Changing a minibinder against an Acidithiobacillus Holliday junction resolvase

A tyrosine on a loop is the most distinctive residue of this site on the Acidithiobacillus Holliday junction resolvase, sitting between a leucine-rich helical patch and an exposed strand edge. The binder was an 86-residue miniprotein. Nothing was tested at the bench, so the structures and binding effects below are all computed.

Target: MSGRRSRNKGSRAERELFGLLADRLGQVVTRNLSQTRDAGCDSLSVPGFAIECKRVETTFQNAWMRQAVEATHSGHEIPVVFYRQSHHPWRAAFRCSDLLNHQAYTGLAHLDLDDAATFMRERVAPC

Starting binder: MTLTKRPDSYVITIRYRNDPWMAILMAVKELHYEMLGGTEVNLDIDSKKRIILLIYPKKDISEEKVERFKNELFIFLRSKGFQILD

Co-folded model of the target and the binder:
Amino acid sequence: MSGRRSRNKGSRAERELFGLLADRLGQVVTRNLSQTRDAGCDSLSVPGFAIECKRVETTFQNAWMRQAVEATHSGHEIPVVFYRQSHHPWRAAFRCSDLLNHQAYTGLAHLDLDDAATFMRERVAPC
Amino acid sequence: MTLTKRPDSYVITIRYRNDPWMAILMAVKELHYEMLGGTEVNLDIDSKKRIILLIYPKKDISEEKVERFKNELFIFLRSKGFQILD
């Protein structure tokens, strides 16, 4: 019962997230259909980022970021976990080392969707 | 700008007016690395013009050192021209 409902929430949440990101980034954001057997993240269509989408009932779990790191294709993508809890807005988690561009920072940064999109937009548009 | 002690962390809340939050954060990084050596931190940046810095102390980082960092950070950010609220 709950498993079927959870899968439906996840699929709807992913479509919602990709639409919201596309609007903010000015580009289409598409699902990663695993064009190789080893591709693991939910979207690679935003250059420089490996996007994971979580629709959950719990608070953020560090394991989600570890999963996102393992899902990067080349090791050059910045993993980002977008997550939404019931009755809460979308948020995004980045490694502080990626956000601050400094290996010494080992924690996570949590941003609202609009701020995450601002960071992603500036990294996609190099000028 | 406020400092709050939690059981396992210190929370610095930086409130600002219209400056880009990434520019403020780069300046925070500069002073944080100098004073605290890149201690494990978590960040929370929200749409209410707040940068929330969670500092997780190591054995060589005292409350007094974090308070000194907060005070120096306020001065530093304003010296760079950022509009940081009291």

The binder's first helix laid Trp21, Met22, Leu25, Met26 and Lys29 across the target's Leu99, Leu100, Tyr105, Leu111 and Phe119. Its third strand paired with the target's Leu108 to Asp112 through backbone hydrogen bonds. Each mutant was made from, and compared with, the best design at that point, called the parent.

The first mutant combined L25F and D46E, for a predicted loss of affinity. Leu25 had rested against the target's Leu100, and phenylalanine also reached Cys96 and Leu99, while Glu46 stayed clear of the target. However, the binder's Lys29 traded its hydrogen bonds to Leu100 and Tyr105 for one to Thr106. The ring may have crowded its neighbours, though neither change was tested alone.

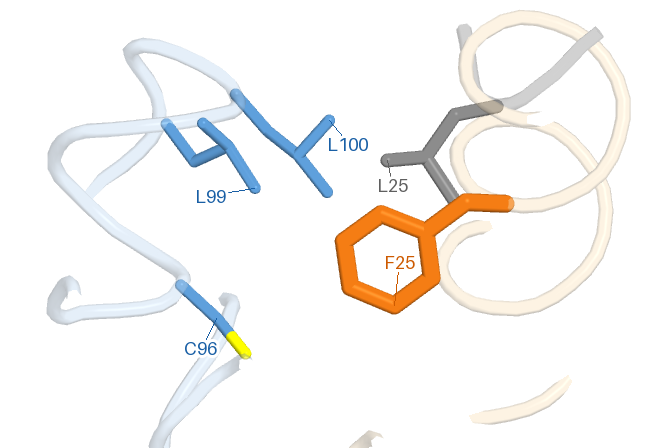
L25F near the target's Cys96, Leu99 and Leu100, with the old side chain gray, the new one orange and target residues blue. Here and below, any dashes link polar atoms that lie close in one sampled model; the text counts only contacts that most of the models share.

W21T with D46R was expected to reduce affinity sharply. The mutant could not be placed reliably on the target. Trp21 had covered the target's Leu99 and Leu111 and hydrogen bonded to Asp115, a span threonine is too small to match. That seems the likelier cause, although arginine also brought a positive charge near the target's Arg91.

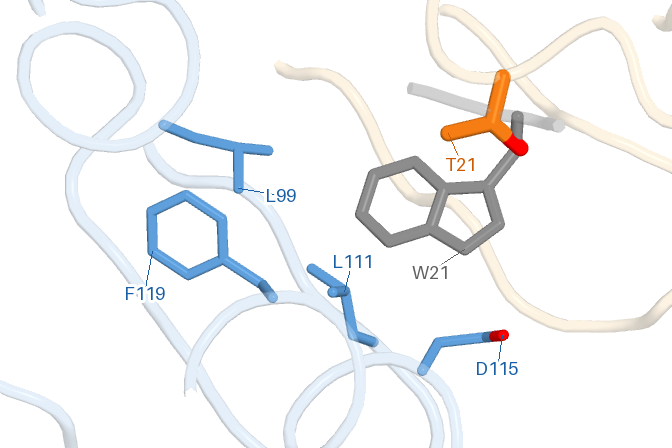
W21T laid onto the parent's pose, with the target's Leu99, Leu111, Asp115 and Phe119.

With D44Y, the modelled interaction got stronger. On the binder's strand, Asp44 had formed a salt bridge with the target's Arg91; tyrosine instead lay against Arg91 and His110, both plausible partners for an aromatic ring. The binder also resettled, bringing Met22 onto the target's Leu100, Met26 onto Tyr105 and Lys29 onto Cys96, while Trp21 and Lys29 gave up hydrogen bonds. The benefit may have come from either the ring or the new seating. This mutant became the parent.

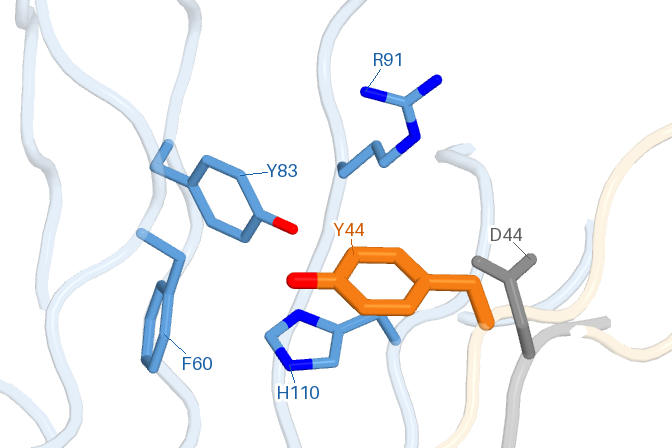
D44Y among the target's Phe60, Tyr83, Arg91 and His110.

M22F plus E34K gave a large predicted loss. Met22 had nestled among the target's Leu99, Leu100 and Phe119, whereas phenylalanine only grazed Leu99. Position 34 was out of contact before and after. The binder moved, and although its His32 found the target's Tyr105, Met26 left both that residue and Leu100.

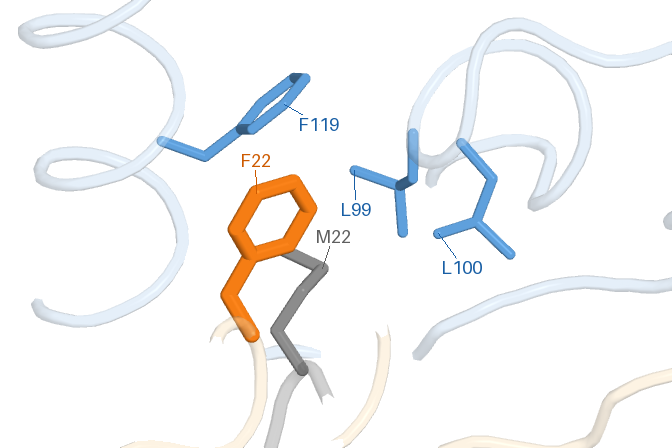
M22F beside the target's Leu99, Leu100 and Phe119.

N42D was predicted to diminish binding greatly. The binder's Asn42 had both touched the target's Leu108 and hydrogen bonded to its backbone. Aspartate kept a hydrogen bond but lost the packing, and the helix contacts that had arrived with Tyr44 disappeared as the binder shifted. A charge is probably harder to accommodate than a neutral amide beside a leucine and backbone carbonyls.

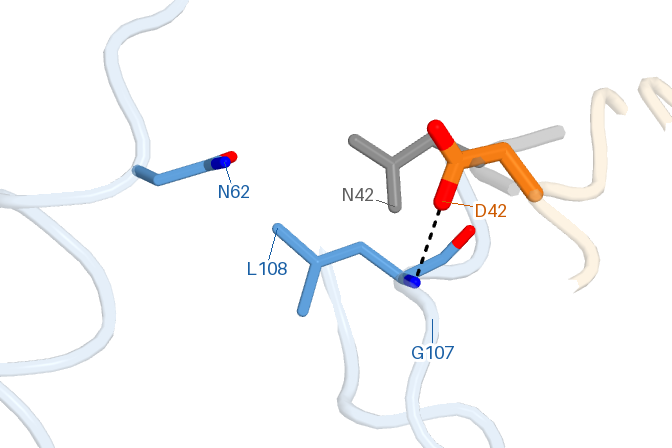
N42D with the target's Asn62, Gly107 and Leu108.

The modelled interaction weakened with L43M. Leu43 had paired its backbone with the target's Leu108 and His110. Methionine extended to Cys96, Leu100 and Tyr105, but the bond to His110 was lost, and the binder's Met26 and Tyr33 came off Tyr105. The longer side chain apparently gained its contacts at the expense of strand pairing and helix packing.

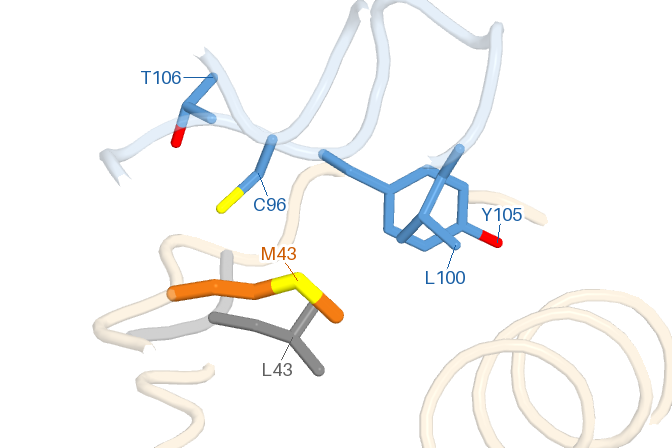
L43M, with the parent laid onto the new pose, near the target's Cys96, Leu100, Tyr105 and Thr106.

M22F alone brought a steep predicted drop in affinity. The ring again merely brushed the target's Leu99, and the binder's Met26 again lost Leu100 and Tyr105. E34K was therefore not needed for the earlier loss. In this parent, a rigid ring seemed unable to settle where flexible methionine had.

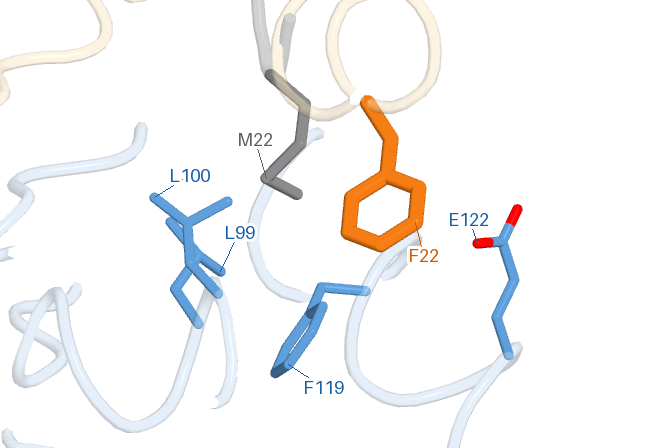
M22F with the target's Leu99, Leu100, Phe119 and Glu122.

Pairing M22F with E67N was expected to reduce affinity by a wide margin. Position 67, on the binder's second helix, made no lasting contact as either residue. Phe22 again largely missed the hydrophobic patch, and the binder's Lys29 lost the target's Cys96 and Thr106, so the distant change offered no rescue.

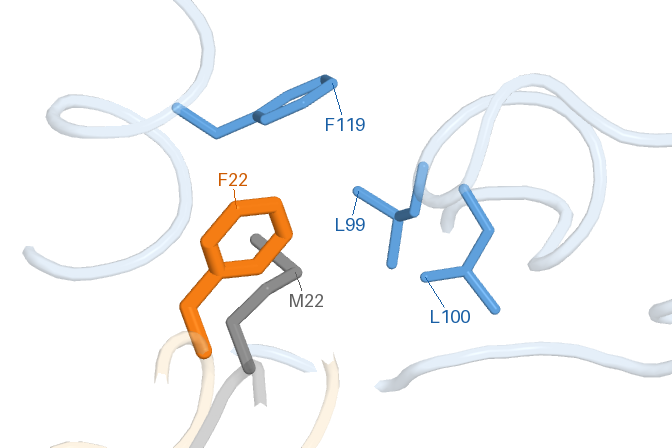
M22F near the target's Leu99, Leu100 and Phe119.

L43A together with Y44V produced a predicted gain. Alanine preserved the backbone bonds to the target's Leu108 and His110, and valine kept touching His110 while releasing Arg91. The binder's Met22 also let go of Leu100, so the contacts do not explain the gain. Less bulk may have eased the fit, and valine suits strands well, but neither change can take the credit alone. Both were carried into the new parent.

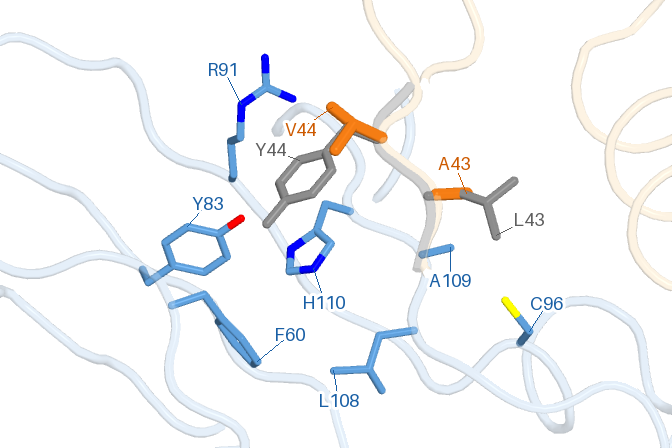
L43A and Y44V with the target's Arg91, Cys96, Leu108, Ala109 and His110.

E40P with A43L left predicted affinity about level. Position 40, in a binder loop, only skimmed the target as either residue. Leucine reached the target's Cys96 and Ala109 with the strand pairing intact, but the binder shifted, taking Met22 off Leu99 and Met26 off Tyr105. Unless proline masked a difference, leucine and alanine served similarly beside Val44.

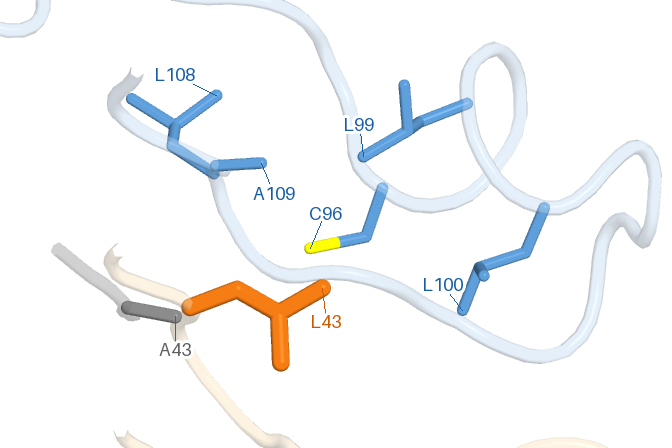
A43L near the target's Cys96, Leu99, Leu100, Leu108 and Ala109.

There was no clear predicted effect from E40D and V44I. Asp40 remained peripheral, and isoleucine leaned on the target's His110 just as valine had, consistent with their similar branched shapes. The binder's Ile45 added a backbone hydrogen bond to the target's Arg91, without evident benefit.

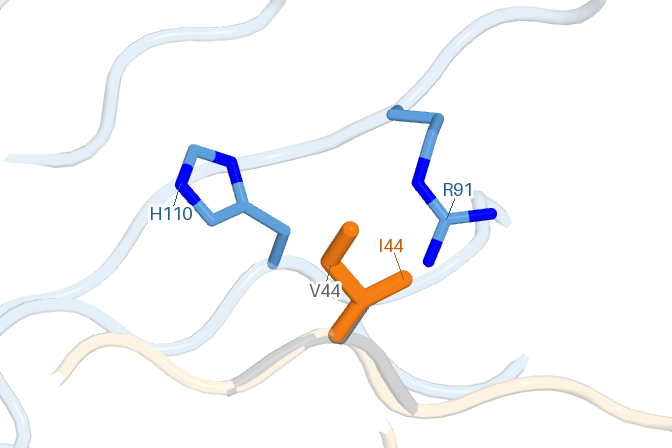
V44I beside the target's Arg91 and His110.

R17K with M22L was also predicted to be roughly neutral. Neither residue at loop position 17 engaged the target. Leu22 touched the target's Leu100 where methionine had touched Leu99, and the binder's Ala43 gained Ala109 as Trp21 lost Leu99. This looked like an even exchange of hydrophobic contacts.

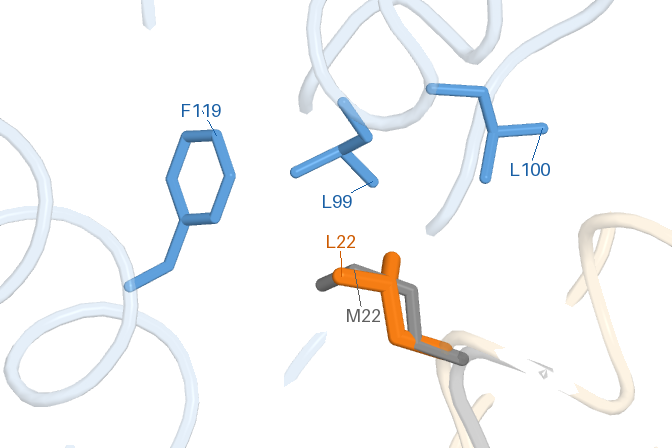
M22L with the target's Leu99, Leu100 and Phe119.

After V44D, the modelled interaction was essentially unchanged. Aspartate gave up valine's contact with the target's His110 and restored the Arg91 salt bridge. Since this mutant differed from the starting binder only by Ala43, it suggested that alanine was helpful in its own right, and that the best choice at 44 depended on its neighbour.

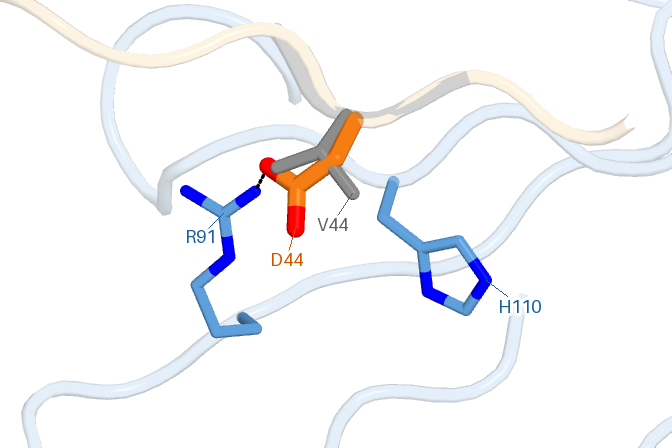
V44D next to the target's Arg91 and His110.

A43Q was predicted to diminish binding severely. Where Ala43 had paired with the target's Leu108 and His110, no dependable bound arrangement emerged at all. Glutamine would probably push a long polar side chain into the mostly nonpolar space by the target's Cys96 and Ala109, where its amide would be hard to satisfy.

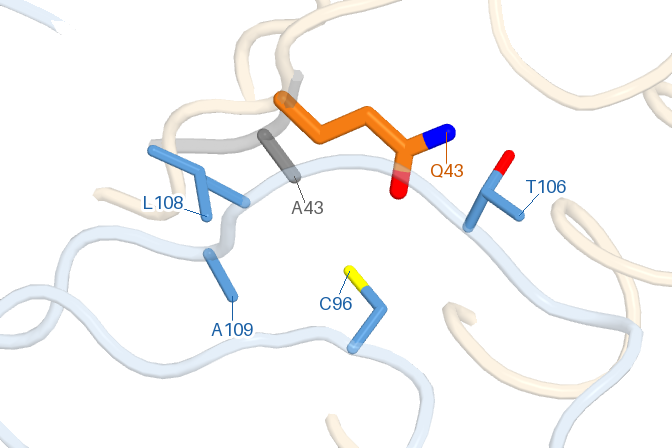
A43Q laid onto the parent's pose, near the target's Cys96, Thr106, Leu108 and Ala109.

E30Y made little difference to expected affinity. Like glutamate, tyrosine at this helix position hardly reached the target's Tyr105. Farther away, the binder's Ser47 hydrogen bonded to the target's Asp115, and Lys48 formed salt bridges with Asp112 and Asp114. Such links may add little when water competes for them.

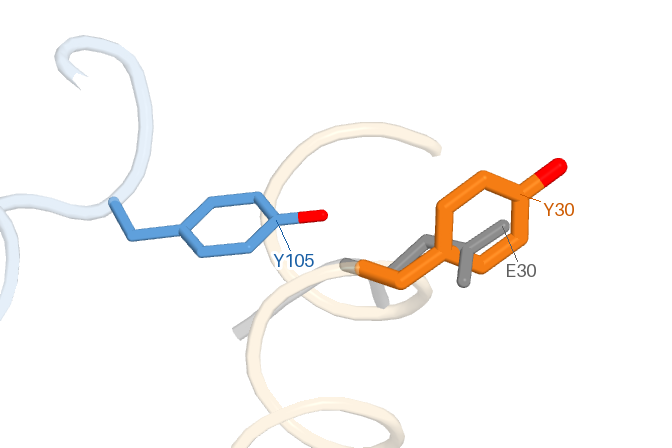
E30Y and the target's Tyr105.

M22F combined with M26L gave neither a predicted gain nor a loss. Phenylalanine now lay against the target's Leu99 and Leu100, where Met22 had held only Leu99, and Leu26 kept methionine's contacts with Leu100 and Tyr105. The shorter leucine one helical turn away may have made room for the ring. However, this parent also differed at 43 and 44 from the one in which Phe22 had fared poorly, so the cause was uncertain.

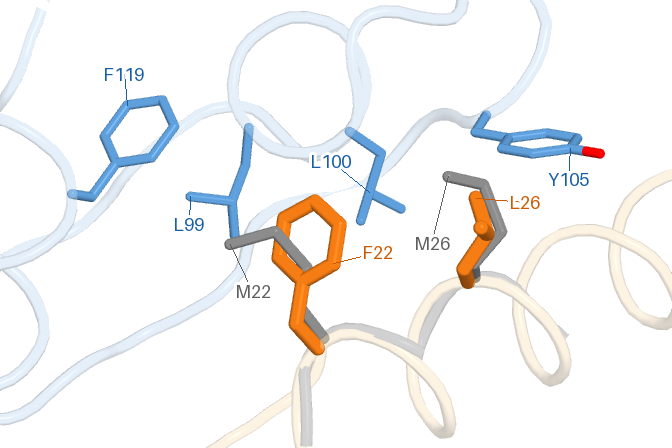
M22F and M26L with the target's Leu99, Leu100, Tyr105 and Phe119.

The best design overall was the Ala43, Val44 parent. It differed from the start only by L43A and D44V, and was predicted to bind far more strongly, with a confidently modelled interface.

Final binder: MTLTKRPDSYVITIRYRNDPWMAILMAVKELHYEMLGGTEVNAVIDSKKRIILLIYPKKDISEEKVERFKNELFIFLRSKGFQILD

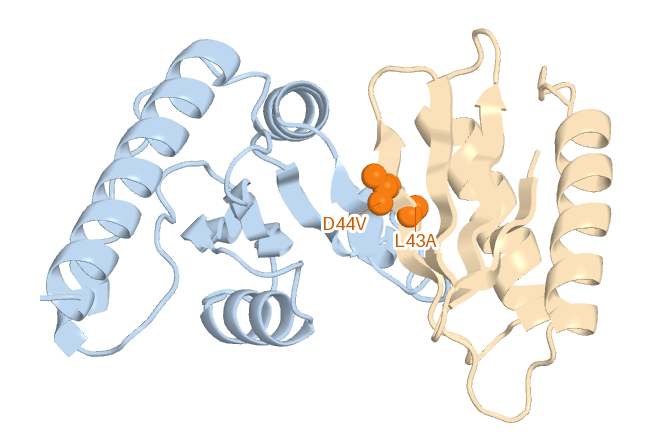
The final complex, target pale blue and binder pale orange, with side chains that differ from the start as orange spheres.

For this target, the predictions favor a hydrophobic helix face beside a well-paired strand. On the binder's helix, that means keeping the large Trp21 over the target's Leu99 and Leu111, Leu25 against Leu100, and methionine or leucine at 22 and 26. The binder's Met26, Lys29 and Tyr33 gather around the target's Tyr105, and several predicted losses coincided with Met26 leaving it. Phenylalanine at 22 is risky, having been tolerated only alongside Leu26, Ala43 and Val44.

On the binder's strand, the predictions favor neutral Asn42 over aspartate, and intact backbone bonds from 43 and 45 to the target's Leu108 and His110. Position 43 suits alanine and can accommodate leucine, while the longer, unbranched methionine and especially polar glutamine are best avoided. Position 44 is more forgiving: beside Ala43, valine or isoleucine against the target's His110 did about as well as aspartate bridging to Arg91. Changes at the binder's outlying positions 17, 30 and 40 showed no predicted benefit.